# Antibody variants against SRP19 from Methanosphaera stadtmanae

A loop lysine, just past the end of a helix, was the most distinctive residue of this site, with side chains from both antibody chains gathered around it. It belonged to the target, the signal recognition particle 19 kDa protein of Methanosphaera stadtmanae, and the binder was an antibody Fv. All structures and outcomes here were computed, with designs judged at their predicted interfaces, and none was measured.

Target sequence: MKTIIWPTYINSEHSRGEGRKLSLEESVEEPKIREISQSLKKLKIQYVVEHNKSYPGSWWEKSGRVVVEQEDMTKLELLRAIAKNIKNSRNN

Starting design: VH: QVQLVQSGAEVKKPGASVKVSCKGSGYKFTAYYIHWVRQAPGQRLEWIGEIDPAKGETKYNQKFKGRVTLTVDISASTAYMELSSLRSEDTAVYYCARLRPLKGLDIWGQGTLVTVSS VL: DVVMTQSPLSLPVTPGEPASISCRSSQSLLSSFGVDFLNWYLQKPGQSPQLLIYGATDRASGVPDRFSGSGSGTDFTLKISRVEAEDVGVYYCMQDYSEPYTFGQGTKVEIK

Folding the sequences together gives this model.
């Protein structure tokens, strides 16, 4: 099953109206596409980076997105895992 | 039903090579890494390596680097492990197993006994 | 390499009684995902290993609730609340935190 992950989904600098899907406490300040894809690689999850994509509510920004293929986590579980890894990786 | 089916037992002489197959069925073969693990008689399980079947990327236990090659045939949903320059201490049961992210090796093949004797 | 140490290595039990197996790793297995990369497997006589516990505490599909895992970091425990005849075999802990992935020595559980 394919799931699309936008950086805004886990970005603490964005409101829920701007696409944030996690609480502020769970979210990460300005997550980078590379941090998302490296989290997925560490989990050994299949992914493809699409660099020239804009989130629908932010057409003027080409944040990119990651297309993920996996069946073992819900979208929310996956977002939480990625955000946690980025936070912990930034601190160490 | 999700399963991994391995090729049959092999008897080899020292210095030869062996290639063990592992056919996956009941799931999307390219979505999950395949790991290889062996067990010599009376010994603990020992990790050999892993392969990403979608990208062909491999990682090997350094103990076997240079002697082991992991490959896949996506169209046949089959992974292969080839071990060269066999020694008597390579006598073991060889397993393939599927990795689920964060959830361990959930499905194992039935094992392939490789016997190396002169 | 991460060294995995199990105790006891041999565990004879009477059916219906509890069993407890310890596993210690030479370094912390707590990942940057907040999950311990520690798994437990059972190898019944003549069979392939089968997954019992992943993430130190979570039961795999189809595993009875008499099996429980606990611990974090470097010290882990597998408990069987009431041993049944079908539970005999060798139990292994495994770390999949750092390559090469490594297993404990195994704990042979048998009916006395």
């Amino acid at each position: 099953m394919k799931t699309i992950i936008w950086p805004t989904y886990i970005n603490s600098e964005h409101s829920r109206g701007e696409g944030r899907k996690l609480s502020l406490e769970e979210s990460v300040e300005e997550p980078k596409i590379r941090e998302i894809s490296q989290s997925l690689k560490k989990l050994k999850i299949q992914y493809v980076v699409e660099h020239n994509k804009s989130y629908p509510g932010s057409w003027w920004e080409k944040s990119g997105r990651v297309v993920v293929e996996q069946e073992d986590m819900t979208k929310l579980e996956l977002l939480r895992a990625i955000a946690k890894n980025i936070k912990n990786s930034r601190n160490n | 039903q999700v399963q991994l089916v391995q090729s049959g037992a092999e008897v080899k002489k020292p210095g030869a090579s062996v290639k063990v197959s592992c056919k996956g069925s009941g799931y999307k073969f390219t979505a999950y890494y395949i790991h290889w693990v062996r067990q010599a008689p009376g010994q603990r399980l020992e990790w050999i390596g892993e392969i990403d079947p979608a990208k062909g990327e491999t990682k090997y236990n350094q103990k076997f680097k240079g002697r082991v090659t992991l490959t896949v045939d996506i169209s046949a949903s089959t992974a292969y492990m080839e071990l060269s320059s066999l020694r008597s201490e390579d006598t073991a049961v060889y397993y393939c197993a599927r990795l689920r992210p964060l959830k361990g090796l959930d499905i194992w093949g039935q094992g392939t006994l490789v016997t190396v004797s002169s | 390499d991460v060294v995995m140490t199990q105790s006891p290595l041999s565990l004879p039990v009477t059916p219906g009684e509890p069993a407890s197996i310890s596993c210690r790793s030479s370094q912390s297995l707590l990942s940057s995902f907040g999950v311990d990369f520690l798994n437990w497997y059972l190898q019944k006589p003549g069979q392939s290993p089968q997954l019992l516990i992943y993430g130190a505490t979570d039961r795999a599909s189809g595993v009875p609730d008499r099996f429980s895992g606990s611990g974090s970091g470097t010290d882990f425990t597998l408990k069987i609340s009431r041993v049944e005849a079908e539970d005999v075999g060798v139990y292994y802990c495994m770390q999949d935190y750092s390559e090469p992935y490594t297993f404990g020595q195994g704990t042979k559980v048998e009916i006395k």

Numbering runs sequentially along each chain, and binder residues are labelled heavy or light. At the start, the lysine, target K44, formed salt bridges with heavy E50 and light E99. Light CDR1 lay against the target's helices, while heavy CDR1 and CDR3 met the acidic stretch from target E69 to D72.

## Trial 1

Heavy Y33→F + light S32→T slightly outperformed the starting design in silico, and both changes were kept. In heavy CDR1, phenylalanine rested against target K44 as tyrosine had. In light CDR1, threonine kept the hydrogen bonds to target N85 and N88 and fitted more closely against N88, plausibly through its extra methyl group. Hydrogen bonds from this position to target K42, and from the heavy T30 backbone to target Q46, dropped out, which may have limited the gain.

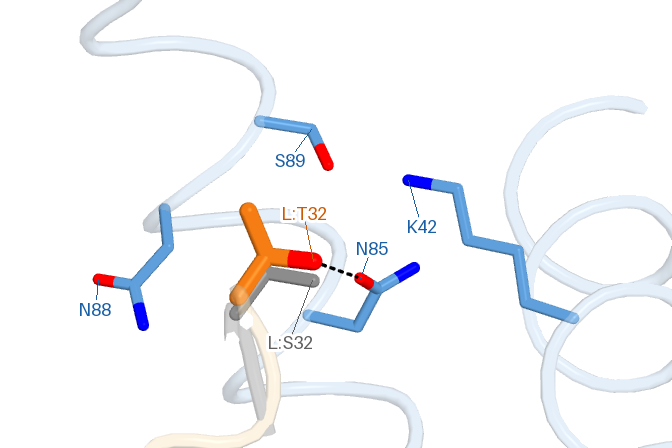
Light S32→T beside target K42, N85 and N88, with the old side chain gray, the new one orange and target residues blue. In every panel, a dashed line is a polar contact in that particular model; the text follows the consensus of the predictions, so the two can differ.

## Trial 2

Heavy F33→Y + heavy L99→E gave a better predicted binder, which became the best design so far. In heavy CDR3, leucine had offered target K44 only a nonpolar surface. Glutamate preserved that contact and added a salt bridge, suiting both the lysine's hydrocarbon stem and its charged tip. The restored tyrosine stayed against the same lysine, heavy T30 regained its bond to target Q46, and heavy E57 paired with target K41. The new charge was a plausible contributor, although it was not tested alone.

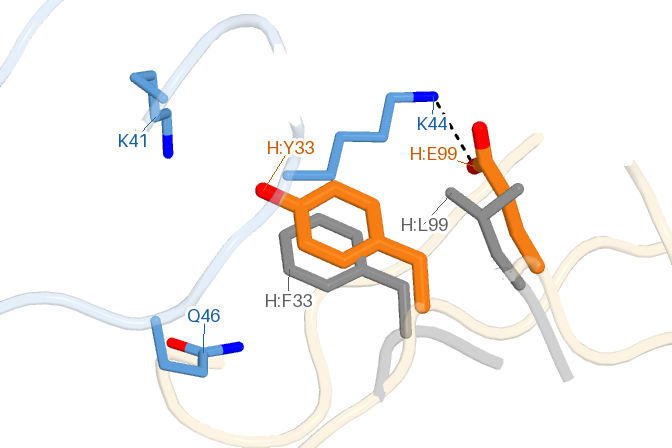
Heavy F33→Y + heavy L99→E with target K41, K44 and Q46.

## Trial 3

The predicted effect of light T32→N + light F33→N was strongly negative. Light F33 had nestled among target K42, L43, A81 and N85, with light T32 hydrogen bonding alongside. The variant could not be placed reliably, so its contacts were unknown. A small polar amide would probably replace a ring poorly on this partly hydrophobic patch between helices.

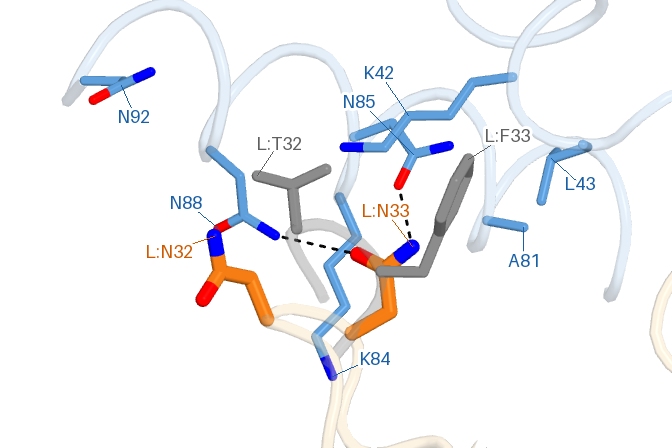
Light T32→N + light F33→N with target K42, L43, A81, N85 and N88.

## Trial 4

Heavy A31→L + heavy Y33→F was superior by the score to the trial 2 design, and both changes were carried forward. In heavy CDR1, alanine had only grazed target K44 and Q46, whereas the longer leucine reached target E69 and E71, presumably lying along their methylene groups. Heavy F33 maintained the aromatic contact with target K44, and light F33 picked up target S39. Added contact area may explain the gain, but the two changes were not separated.

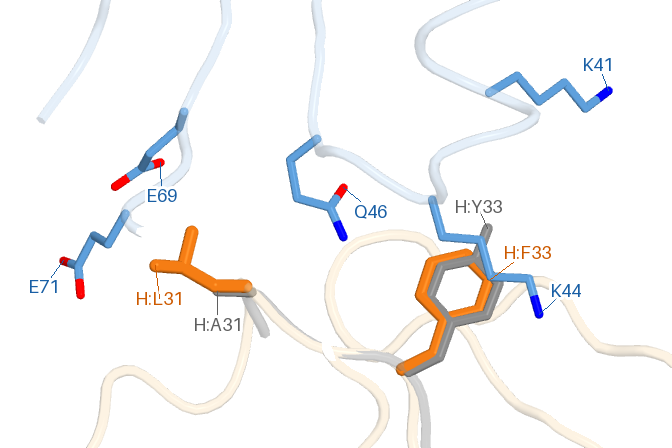
Heavy A31→L + heavy Y33→F with target K44, Q46, E69 and E71.

## Trial 5

Heavy Y32→N + light T32→Y underperformed the best design so far in silico and was dropped. In heavy CDR1, asparagine still hydrogen bonded to target D72 but lacked the ring that had leaned on it. The light chain tyrosine spread to target S89 and N92 while giving up the hydrogen bond to N85. Either loss could have outweighed the broader contact.

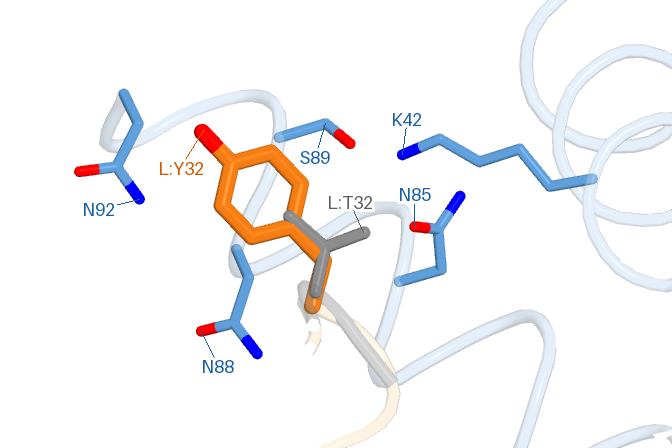
Light T32→Y with target N85, N88, S89 and N92.

## Trial 6

With heavy F33→E + heavy H35→Y, the Fv was far less likely to bind, by the model. Both new CDR1 residues engaged target K44, glutamate through a salt bridge and tyrosine through a hydrogen bond that histidine had not made. However, heavy E99 lost its hold on that lysine, heavy K59 came close to the lysine's like charge, and heavy T30 lost its bond to target Q46. The new partners seemed to displace an existing one, perhaps by crowding the site.

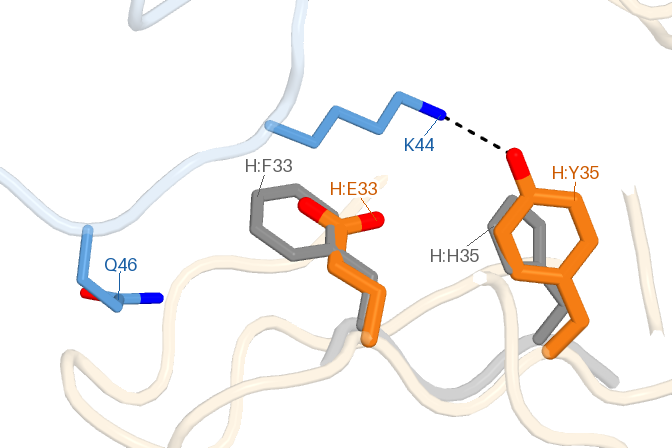
Heavy F33→E + heavy H35→Y with target K44 and Q46.

## Trial 7

Heavy T30→Q + light T32→Q made a poorer predicted binder than the best design so far. Heavy position 30 bonded to target Q46 through its backbone, and that bond survived. The longer light chain glutamine hydrogen bonded to target K42 and S89 but left N85, which threonine had held closely. Heavy K28 also switched its salt bridge from target E69 to E71 and approached target K2, a possible source of repulsion.

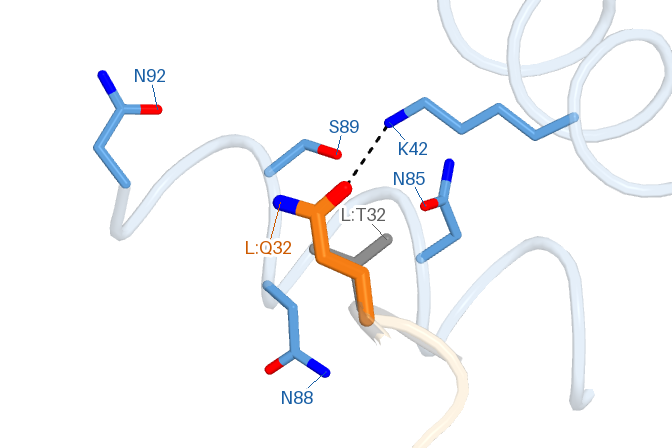
Light T32→Q with target K42, N85, N88 and S89.

## Trial 8

Heavy K55→E + light F33→Q was far inferior by the score. Heavy K55, in CDR2, had only skimmed target Q46 and Y47, while light F33 had been seated between the helices. No dependable arrangement of the complex emerged. As in trial 3, loss of the ring was the likelier cause, though the charge reversal could not be excluded.

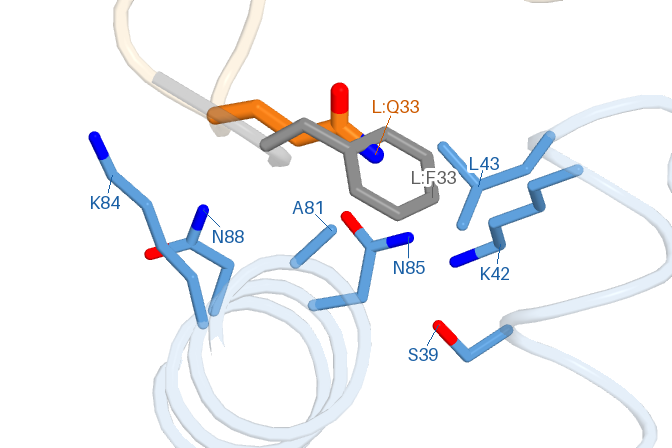
Light F33→Q with target S39, K42, L43, A81 and N85.

## Trial 9

The predicted effect of heavy K28→N + heavy E99→D was about neutral, and the trial 4 design stayed in place. Aspartate retained the salt bridge to target K44 but, one methylene shorter, no longer lay along it. In heavy CDR1, asparagine gave up the salt bridge to target E69. This suggested that the latter bridge was dispensable and that either acid could serve at heavy position 99.

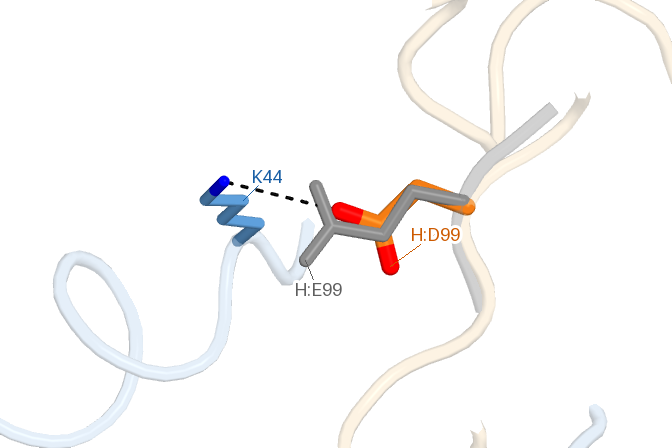
Heavy E99→D with target K44.

## Trial 10

Heavy G104→A + light T32→S performed about level with the best design so far in silico and was not adopted. Neither residue at heavy position 104, in CDR3, made lasting contact with the target. Serine lost threonine's snug fit against target N85 and N88, but kept the hydrogen bonds and added one to target K42, possibly an even trade.

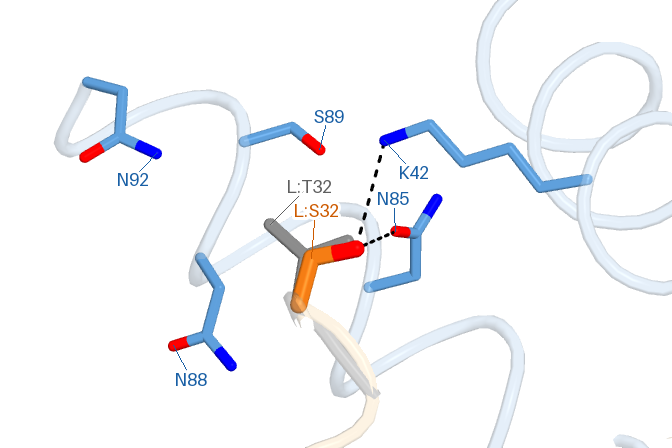
Light T32→S with target K42, N85 and N88.

## Trial 11

Heavy K28→A + light F33→N produced a much poorer predicted binder. Asparagine left the patch around target L43 and A81 and hydrogen bonded to target K84, N85 and N88, while neighbouring light T32 lost its bond to N85. Alanine removed the salt bridge to target E69, but that loss had been tolerated in trial 9. The evidence therefore pointed to the missing ring, for which new polar contacts apparently could not compensate.

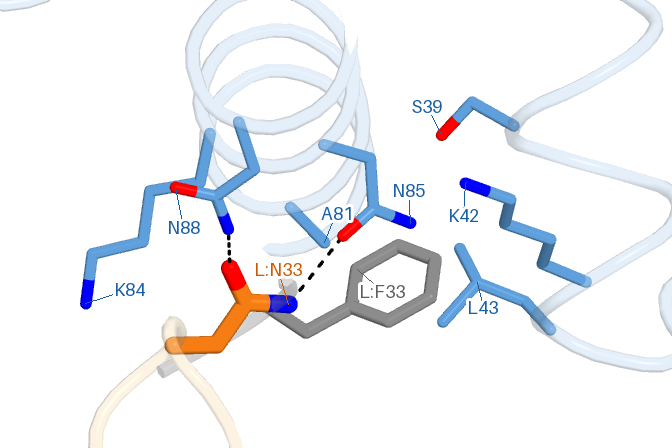
Light F33→N with target L43, A81, K84, N85 and N88.

## Trial 12

Light T32→H + light G34→T left the Fv about as likely to bind, by the model, and neither change was kept. Histidine stayed against target N85 and N88, exchanging the hydrogen bond to N85 for bonds to target S89 and the N92 backbone. Those may have made up the difference. Light position 34 remained at the fringe, in faint contact with target K84 and N88.

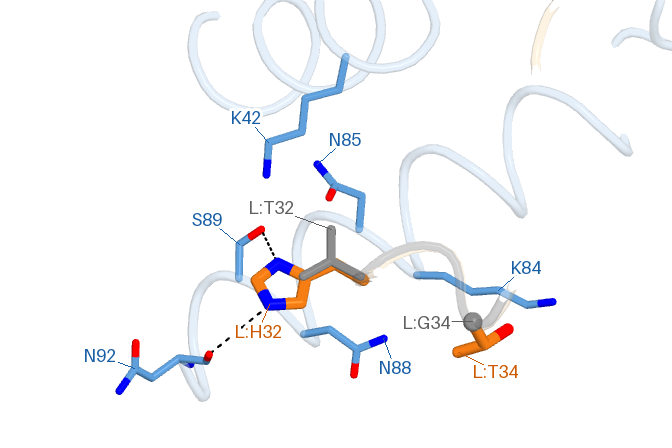
Light T32→H + light G34→T with target K84, N85, N88, S89 and N92.

## Trial 13

Heavy R100→N + light Y101→Q, one change in each CDR3, had a negative predicted effect. Asparagine still met target D72, but a neutral hydrogen bond replaced arginine's salt bridge. Glutamine, with less reach than tyrosine, lost the hydrogen bond to target K44. Two charged target residues thus appeared less well partnered, and either could have accounted for the decline.

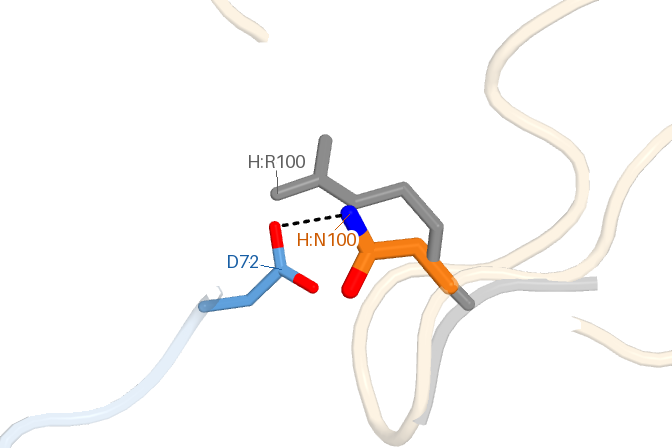
Heavy R100→N with target D72.

## Trial 14

Heavy P101→N + light Y101→Q underperformed the best design so far by a wide margin in silico. Proline had fitted against target I45 and D72, whereas asparagine only brushed that surface, and adjacent heavy L102 slipped off target M73. The light chain change again cost the bond to target K44. Since trial 13 shared that change and fell less, proline probably mattered, perhaps by holding heavy CDR3 in shape.

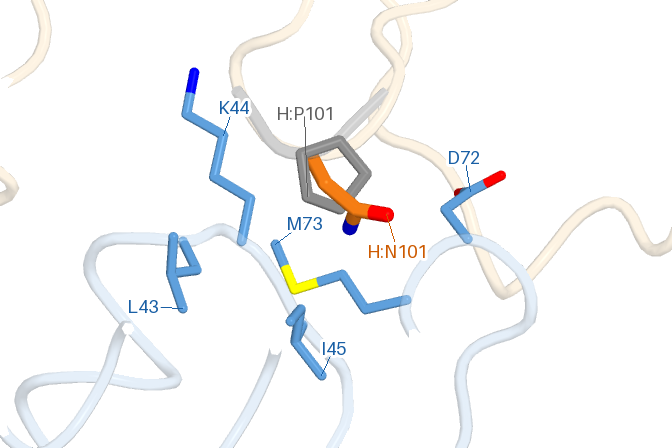
Heavy P101→N with target L43, K44, I45, D72 and M73.

## The final design

The best design overall came from trial 4. It differed from the start by heavy A31→L + heavy Y33→F + heavy L99→E + light S32→T and was a far better predicted binder, with a confidently modelled interface.

Final sequence: VH: QVQLVQSGAEVKKPGASVKVSCKGSGYKFTLYFIHWVRQAPGQRLEWIGEIDPAKGETKYNQKFKGRVTLTVDISASTAYMELSSLRSEDTAVYYCARERPLKGLDIWGQGTLVTVSS VL: DVVMTQSPLSLPVTPGEPASISCRSSQSLLSTFGVDFLNWYLQKPGQSPQLLIYGATDRASGVPDRFSGSGSGTDFTLKISRVEAEDVGVYYCMQDYSEPYTFGQGTKVEIK

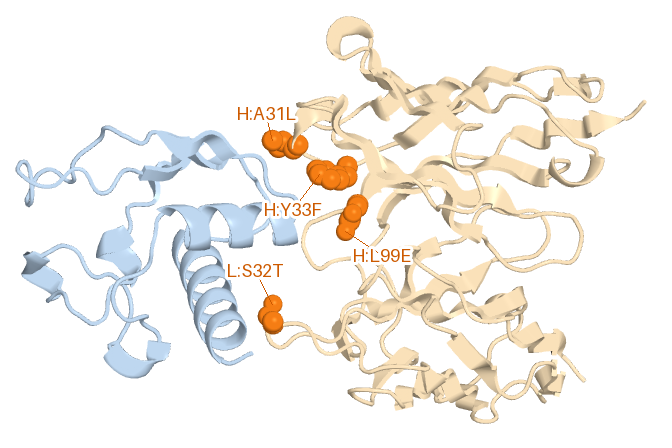
The whole final complex, with the target pale blue, the binder pale orange and side chains that differ from the start as orange spheres.

## What this target wants from a binder

The predictions favored a hydrophobic ring at light position 33, against the helical patch around target L43 and A81. Around target K44, they favored an acid at heavy position 99, either glutamate or aspartate, and phenylalanine or tyrosine at heavy position 33, supported by heavy E50 and light Y101. Along target E69 to D72, the preferred set was leucine at heavy 31, tyrosine at heavy 32, positively charged arginine at heavy 100 and rigid proline at heavy 101. Because changes came in pairs, these individual preferences remained inferences.

Light position 32 accepted threonine, serine or histidine, each able to hydrogen bond along the helix bearing target N85 and N88. Heavy 28, heavy 104 and light 34 also showed some latitude. The predictions most strongly disfavored designs that put an amide in place of light F33 or heavy P101, or that added partners for target K44 at the expense of its salt bridge with heavy E99.